The starting design was a 94-residue minibinder with three helices, modelled against the large ribosomal RNA subunit accumulation protein YceD from a Gammaproteobacteria bacterium. Every structure and binding outcome described here was predicted by computation rather than measured.

Target sequence: MSTRQIIEPLALAARGRTLEGHMPLASLARLLPLLAGTDPQGEVEYQLEFGADEGGNPRIIGSVTATLPLVCQRCMESMVHSVTTRTRLGIVSSQRAAEQLPERYEPLLVPAEEQGELGAGELPLATLIEDELILALPQVAMHRTEECPRGEAFLGSAPDGDEDGSVAQRENPFAVLAQLKSTPSEQND

Starting binder sequence: MSFYAYKVRKERTLERPALLIAKYERQVNRLFKKYEENPEEISPFEKKILEILKEELEVAKELYEKIKEGNDEYFDELLEILKNVSEVIDILTQ

A model of the two together, with the target as the first chain:
Amino acid sequence: MSTRQIIEPLALAARGRTLEGHMPLASLARLLPLLAGTDPQGEVEYQLEFGADEGGNPRIIGSVTATLPLVCQRCMESMVHSVTTRTRLGIVSSQRAAEQLPERYEPLLVPAEEQGELGAGELPLATLIEDELILALPQVAMHRTEECPRGEAFLGSAPDGDEDGSVAQRENPFAVLAQLKSTPSEQND
Amino acid sequence: MSFYAYKVRKERTLERPALLIAKYERQVNRLFKKYEENPEEISPFEKKILEILKEELEVAKELYEKIKEGNDEYFDELLEILKNVSEVIDILTQ
């Protein structure tokens, strides 16, 4: 079953089309390296309404739903992460237009010109789905505290400061600012 | 527990870092614009944090390019920067 459906987002928006369906999680090649395991089971469901808002901005609203196998970073065991996105994308063909989008949208950049096998304004539907799910992943995947074999003790041992000599990388500049907050009157210029 | 225990056990790909950098840069730019239009809504401390967010994203972009050129040793530092940036943006947008 092919997941390489090519769409024309601006044309779909002009027609007011809604795309609904599902695709195998395993077919999302850009997402797979981020998941636990090598052959995830299950499907991604999507409902994407293409149209224009009151200001005439071409946009997509809807959701992408999946249950993703991840590795808990607290206990290093498998976990399941259920996600439903709040998809709100503005359809643009340049970075300049992306910068002009209303705040409520993230940009969906479509090629302004032919690019490889894709014509102008075309992209694979899977690319859109992959982007939404990749961005929906937590930065640090963890079980809920009560479901984790290691519980809350791990969180209390997280590095607190940049002064630990075991850290060979850049100092966290936000941790330095936390130290400055201990003298708040000097931080009000 | 050392900070390295937070590392993700997944493949080191640049797909997610690229998307995150672009997203966070847009969020930071919107925060700058919002506070320029409403200066009474930002403290000097918050303004300093926003300036640091912008600087950290420039570092992230530099590391991204180095990793793309084959210098994979910067990958953990890139992920850490993006994690810290995300947490601070969440605080500023709550």

The binder's N-terminal loop lay along target P33, L34, Q73 and M76. Helix 1 rested on target I134 and L135 and formed salt bridges with target R30 and E106. Helices 2 and 3 met the target's stretch from R170 to L177, and helix 3 also reached target Q139. All replacements were made in the binder, each mutant being built on and compared with the baseline, the best design up to that point.

## Mutant 1: E15D

In helix 1, E15 formed a salt bridge with target R30. Shortening it to aspartate was predicted to strengthen binding, and E15D entered the baseline. D15 kept the bridge while the pose shifted, and binder L20 and V59 lost contacts. The shorter acid may hold the same charge pair with less flexibility.

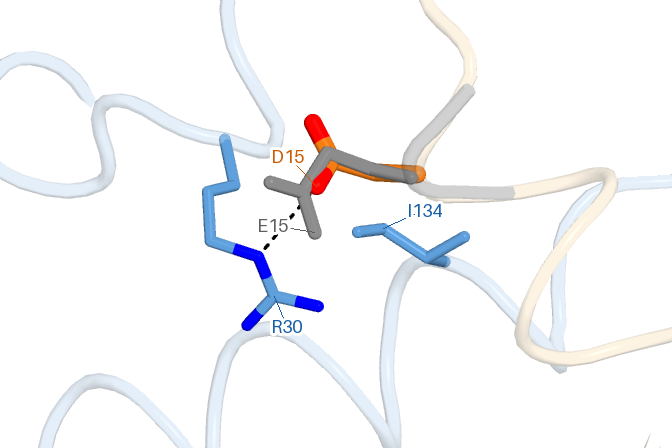
E15D beside target R30 and I134, with the old side chain gray, the new one orange and target residues blue. Throughout, dashed lines are the polar contacts of just the one model drawn; the description keeps to bonds found in a majority of the models.

## Mutant 2: K10R, E56D

Loop residue K10 grazed target P33, while E56 in helix 2 paired with target R170 and lay against P173 and F174. Predicted affinity hardly moved, so the baseline stood. R10 brushed target L34, and D56, probably too short, had no stable contact in the shifted pose. That salt bridge appeared dispensable here.

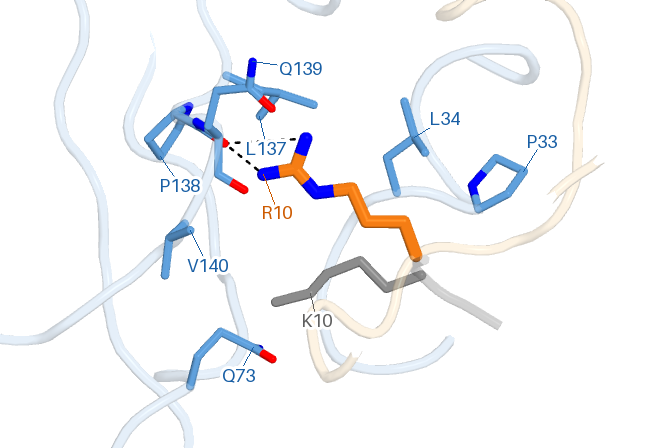
K10R with target P33, L34, Q73 and L137 to V140.

## Mutant 3: L19I, R26H, V88E

In helix 1, L19 sat against target D131, I134 and L135, and R26 paired with target E106 beside P107. V88 in helix 3 touched target F174. The predicted effect was strongly negative, and the mutant was dropped. No reliable pose emerged. Altered branching at 19, lost charge at 26 or an acid beside an aromatic ring could each have contributed.

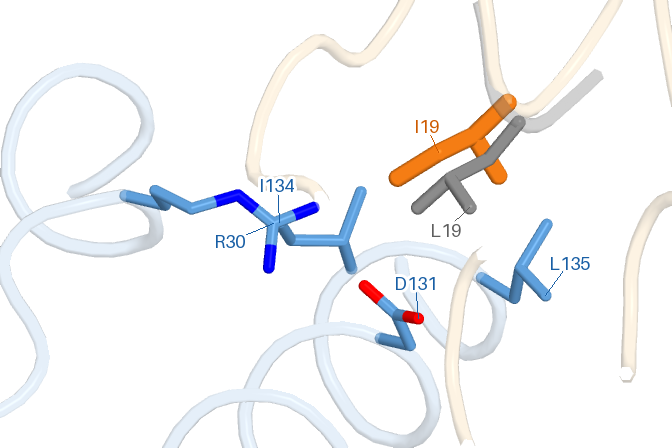
L19I laid onto the baseline's pose, with target R30, D131, I134 and L135.

## Mutant 4: R16K, I52K, K83R

R16 in helix 1 contacted target L34 and I134 and hydrogen-bonded to the L137 backbone. I52 in helix 2 covered target P173, F174 and L177, and K83 in helix 3 skimmed target Q139. Predicted binding was essentially unchanged, as was the baseline. K16 kept only I134 and K52 only F174, while R83 settled against Q139. New contacts from binder L20 and F45 may have offset the losses.

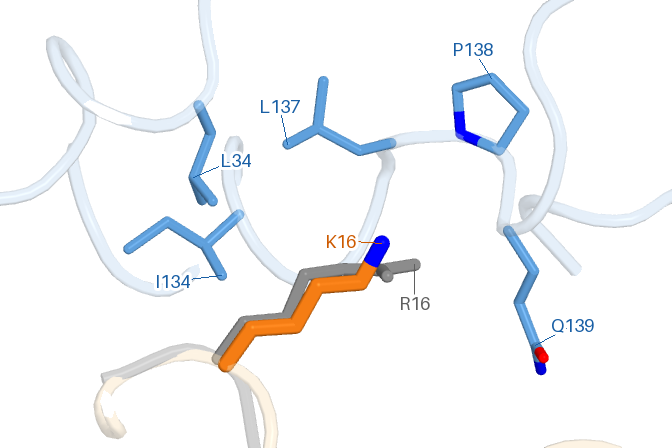
R16K with target L34, I134 and L137 to Q139.

## Mutant 5: S2P, N84Y, V88G

Loop residue S2 had no stable contact, whereas N84 and V88 in helix 3 both touched target F174. Predicted affinity increased, and all three replacements were carried forward. Y84 spread along target R170 to F174 and hydrogen-bonded to the R170 backbone. G88 only grazed F174, P2 stayed free, and binder E87 gained a hydrogen bond to target N172 as the pose shifted. A broad ring plausibly suits this loop, but no replacement was tested alone.

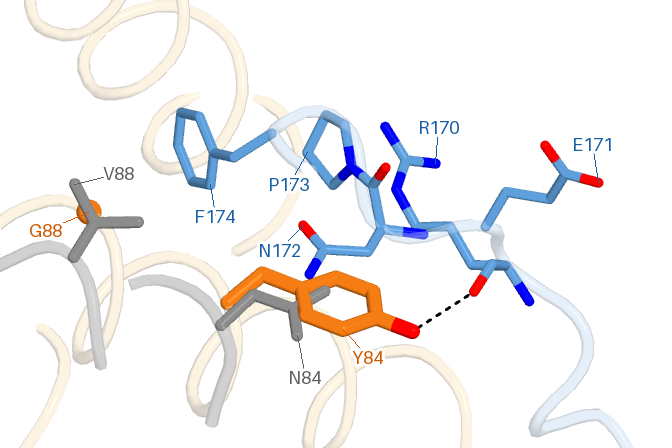
N84Y and V88G with target R170 to F174.

## Mutant 6: F3Y, L53I, E87A

Loop residue F3 brushed target S166, L53 in helix 2 touched target F174, and E87 in helix 3 hydrogen-bonded to target N172. The predicted effect was neutral, and none was kept. I53 still met F174, while Y3 and A87 had no lasting contacts. The N172 bond seemed expendable, although binder K48 and I49 may have compensated by reaching target L180 and L177, respectively.

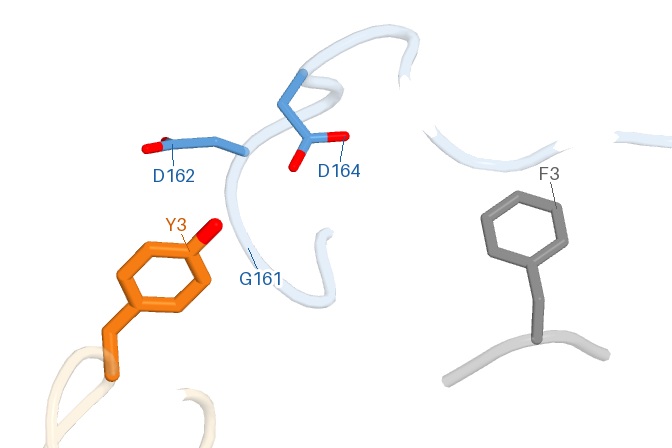
F3Y near target G161, D162 and D164, with the old binder laid onto the new pose.

## Mutant 7: R26E, F45Y

R26 in helix 1 paired with target E106, and F45 in helix 2 lay against target L177 and K181. These replacements were predicted to weaken binding greatly and were discarded. The complex could not be modelled with confidence. E26 would probably repel E106, and Y45 would add a hydroxyl to a largely nonpolar contact, but their effects could not be separated.

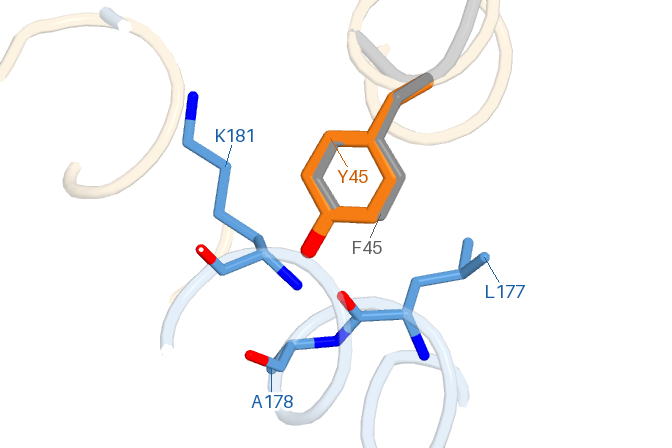
F45Y laid onto the baseline's pose, with target L177, A178 and K181.

## Mutant 8: L19F, L20Y, V59T

In helix 1, L19 rested on target D131, I134 and L135, and L20 on L135. V59 in helix 2 scarcely reached target R170. Predicted affinity decreased sharply, leaving the baseline in place. With no dependable pose, the cause remained uncertain, though adjacent aromatic rings may have been too bulky for a surface that accommodated leucines.

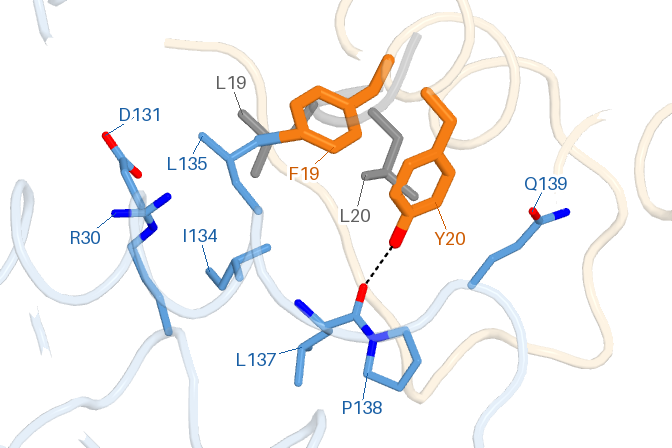
L19F and L20Y with target R30, D131, I134, L135 and L137 to Q139.

## Mutant 9: R30N, Y84N

The binder's own R30, in helix 1, hydrogen-bonded to the backbone of target L101, and Y84 spanned target R170 to F174. Predicted affinity stayed level, and the baseline was retained. N30 grazed target E99 and E103, while N84 hydrogen-bonded to target N172 and still touched P173 and F174. Binder R26 traded its salt bridge for hydrogen bonds to the backbone of target L101, P102 and Y105. Tyrosine at 84 thus looked replaceable, at least in this combination.

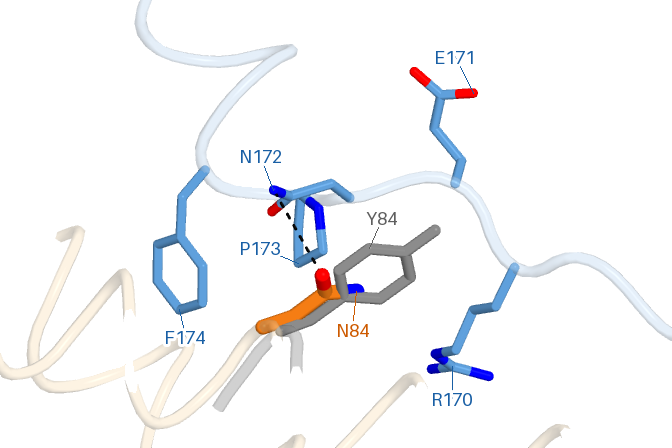
Y84N with target R170 to F174.

## Mutant 10: Y74F

Y74 in helix 3 had no stable contact with the target. Removing its hydroxyl made no real difference to predicted binding and was not adopted. F74 also stayed off the interface, which probably explained the result, even though binder R16, Y84 and E87 lost contacts.

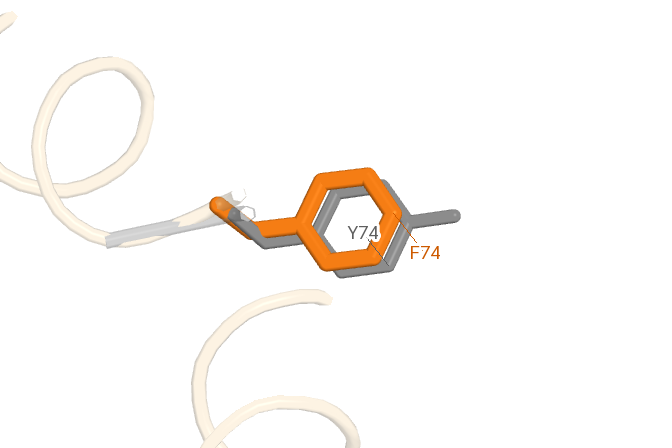
Y74F, with no target residue close enough to be drawn.

## Mutant 11: F3N, R9F, S86L

Loop residues F3 and R9 lightly touched target S166 and L34, respectively, and S86 in helix 3 skimmed target Q139. The predicted effect was negligible, so the baseline held. N3 brushed target S157, F9 brushed P33, and L86 leaned on Q139. These positions appeared too peripheral to matter much.

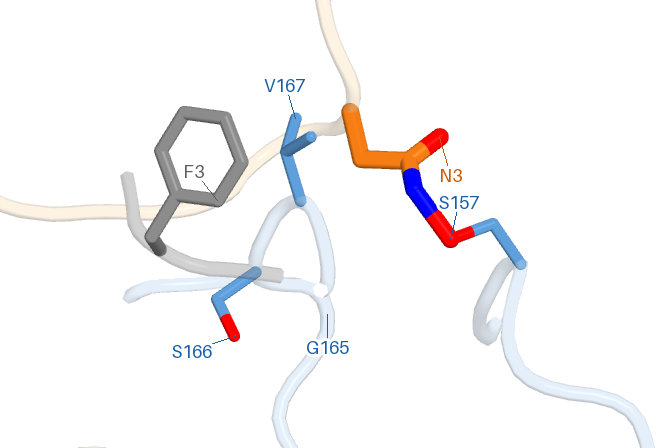
F3N with target S157 and G165 to V167, the old binder laid onto the new pose.

## Mutant 12: M1L, F45L, E77K

M1 had no stable contact, F45 lay against target L177 and K181, and E77 in helix 3 formed a salt bridge with target R170. The mutant was predicted to weaken binding and was set aside. In a shifted pose, L1 remained free, L45 kept only L177, and K77 lay against target V167 and R170. The smaller side chain at 45 or the like charges now facing each other could have been responsible.

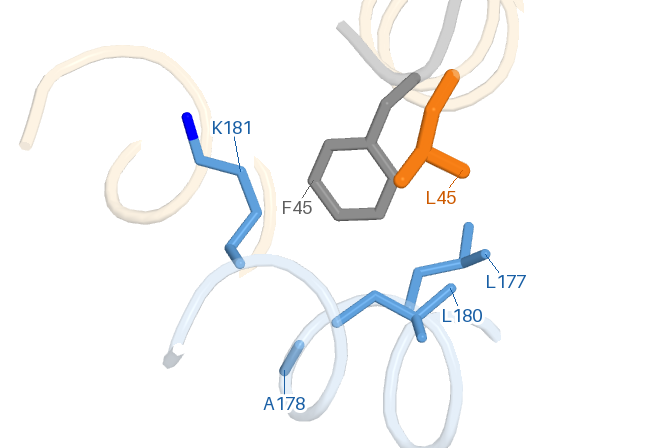
F45L with target L177, A178, L180 and K181.

## Mutant 13: M1S, K83L

M1 lay off the interface, and K83 in helix 3 touched target Q139. The predicted effect was positive, and both replacements joined the baseline. The pose shifted, with S1 still free and L83 covering target V140 as well as Q139. Leucine plausibly suits that valine better than a charged side chain does, although its contribution was not isolated.

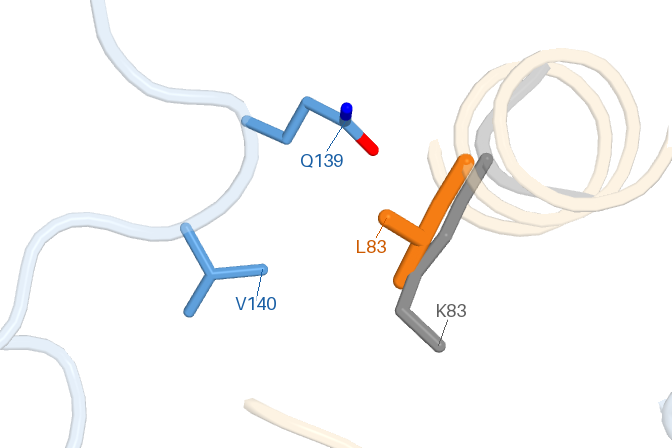
K83L with target Q139 and V140.

## Mutant 14: R16L

R16 in helix 1 rested on target L34 and I134. With leucine there, predicted affinity decreased steeply, and arginine stayed. L16 reached only I134, the pose moved, and binder I49 and E80 lost contacts with target F174 and Q169, respectively. Lysine had also lost L34 yet was tolerated in mutant 4, suggesting that length or positive charge mattered more than that contact.

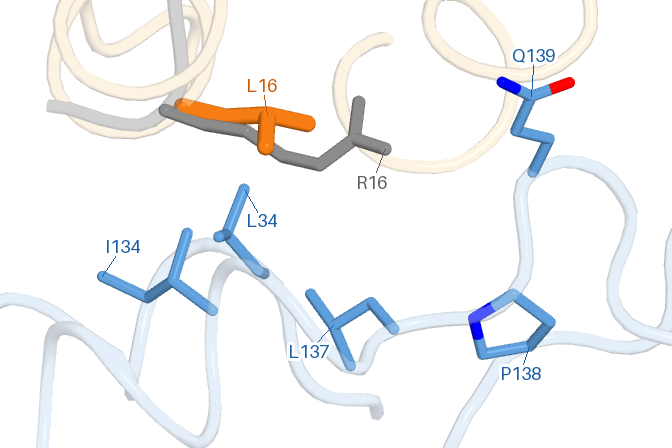
R16L with target L34, I134 and L137 to Q139.

## Mutant 15: V59E

V59 in helix 2 was at the edge of contact with target R170. Glutamate left predicted binding about where it was and was not retained. The pose shifted, but E59 only grazed R170, apparently poorly placed for a salt bridge.

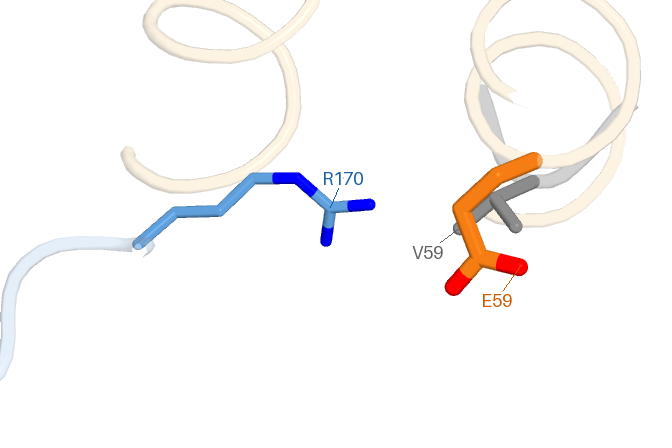
V59E with target R170.

## Mutant 16: K7N, L19M, K23R

Loop residue K7 had no stable contact. In helix 1, L19 sat on target D131, I134 and L135, and K23 brushed target E106 and L135. The predicted effect was negative, and the baseline remained. N7 grazed target Q73, M19 kept leucine's partners, and R23 paired with E106 and touched L135, while binder D15 lost packing against target R30. Methionine may have fitted less snugly, but the contacts gave no clear explanation.

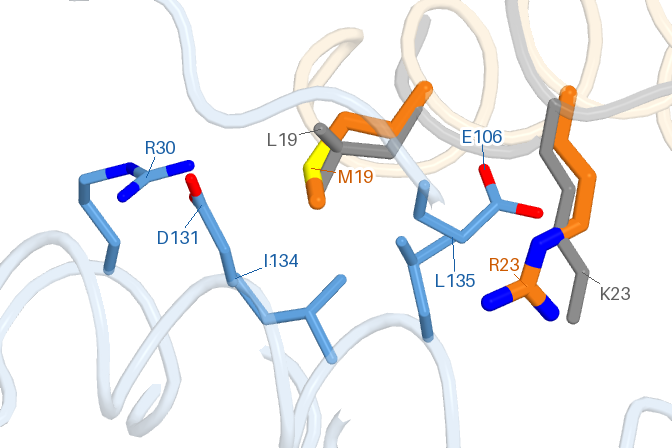
L19M and K23R with target R30, E106, D131, I134 and L135.

## Mutant 17: L20V

L20 in helix 1 only just touched target L135. Valine was predicted to weaken binding and was rejected. V20 made the same faint contact, while binder K48 lost target L177. Local contacts did not explain the decline, though valine's lower helix propensity might.

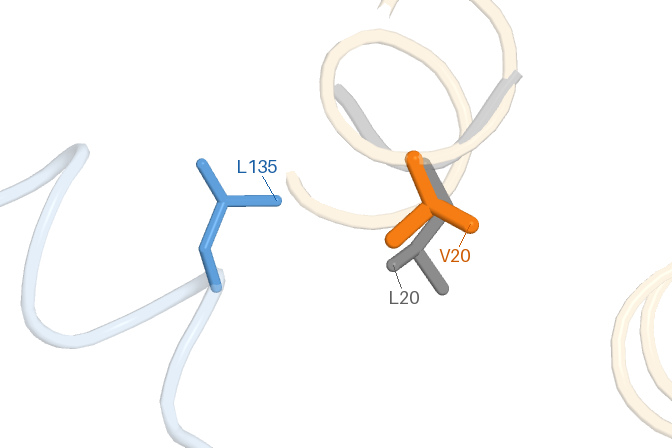
L20V with target L135.

## Mutant 18: Y6D, K10R, E80F

In the loop, Y6 touched target Q73, and K10 touched target L34 and hydrogen-bonded to the L35 backbone. E80 in helix 3 contacted target Q169 and hydrogen-bonded to the R170 backbone. Predicted affinity showed little change, and the baseline was kept. D6 lost contact, R10 grazed target T38, and F80 skimmed target A168 to R170. Gains by binder Y4 at target M76, and by R16 at I134 and L137, may have balanced these losses.

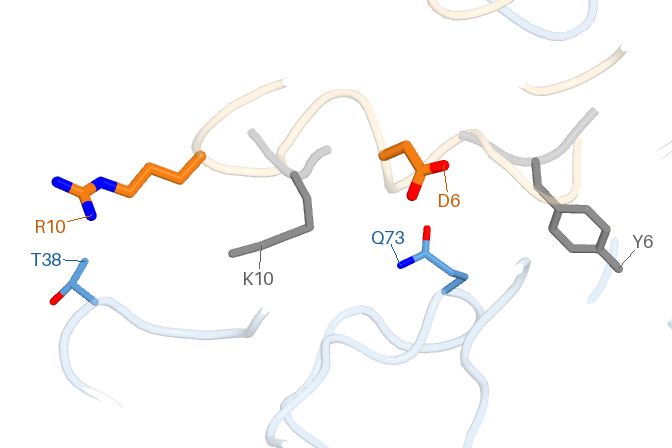
K10R and Y6D with target T38 and Q73, the old binder laid onto the new pose.

## The final design and the target's preferences

The best design was mutant 13, carrying M1S, S2P, E15D, K83L, N84Y and V88G. Its predicted binding was far stronger than the starting design's, and its interface was modelled with confidence.

Final binder sequence: SPFYAYKVRKERTLDRPALLIAKYERQVNRLFKKYEENPEEISPFEKKILEILKEELEVAKELYEKIKEGNDEYFDELLEILLYVSEGIDILTQ

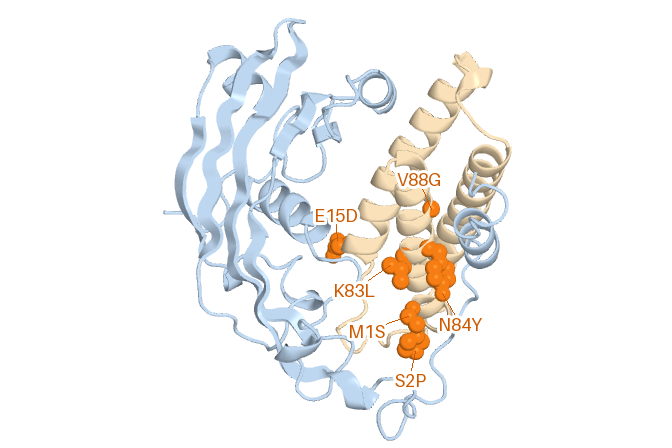
The final complex, with the target pale blue, the binder pale orange and side chains that differ from the start as orange spheres.

In helix 1, the predictions favored a short acid at 15 facing target R30, a long basic residue at 16 beside target I134, leucines at 19 and 20 by target L135, and arginine at 26 near target E106. The evidence was clearest at 15, 16 and 20, which were changed singly.

In helix 2, they favored phenylalanine at 45 against target L177 and K181, with nonpolar residues at 49, 52 and 53 around target F174, although lysine at 52 was tolerated. In helix 3, they favored an acid at 77 facing target R170, leucine at 83 on target V140, and tyrosine at 84 along the target's R170 to F174 loop, paired with glycine at 88. These preferences came from combined replacements, and asparagine also served at 84.

The predictions argued against leucine at 16 and valine at 20 and, less directly, against reshaping 19 or 45, removing the positive charge at 26, reversing the charge at 77 or placing an acid at 88. Changes to the binder's N-terminal loop were mostly tolerated, and an extra salt bridge did not guarantee stronger predicted binding.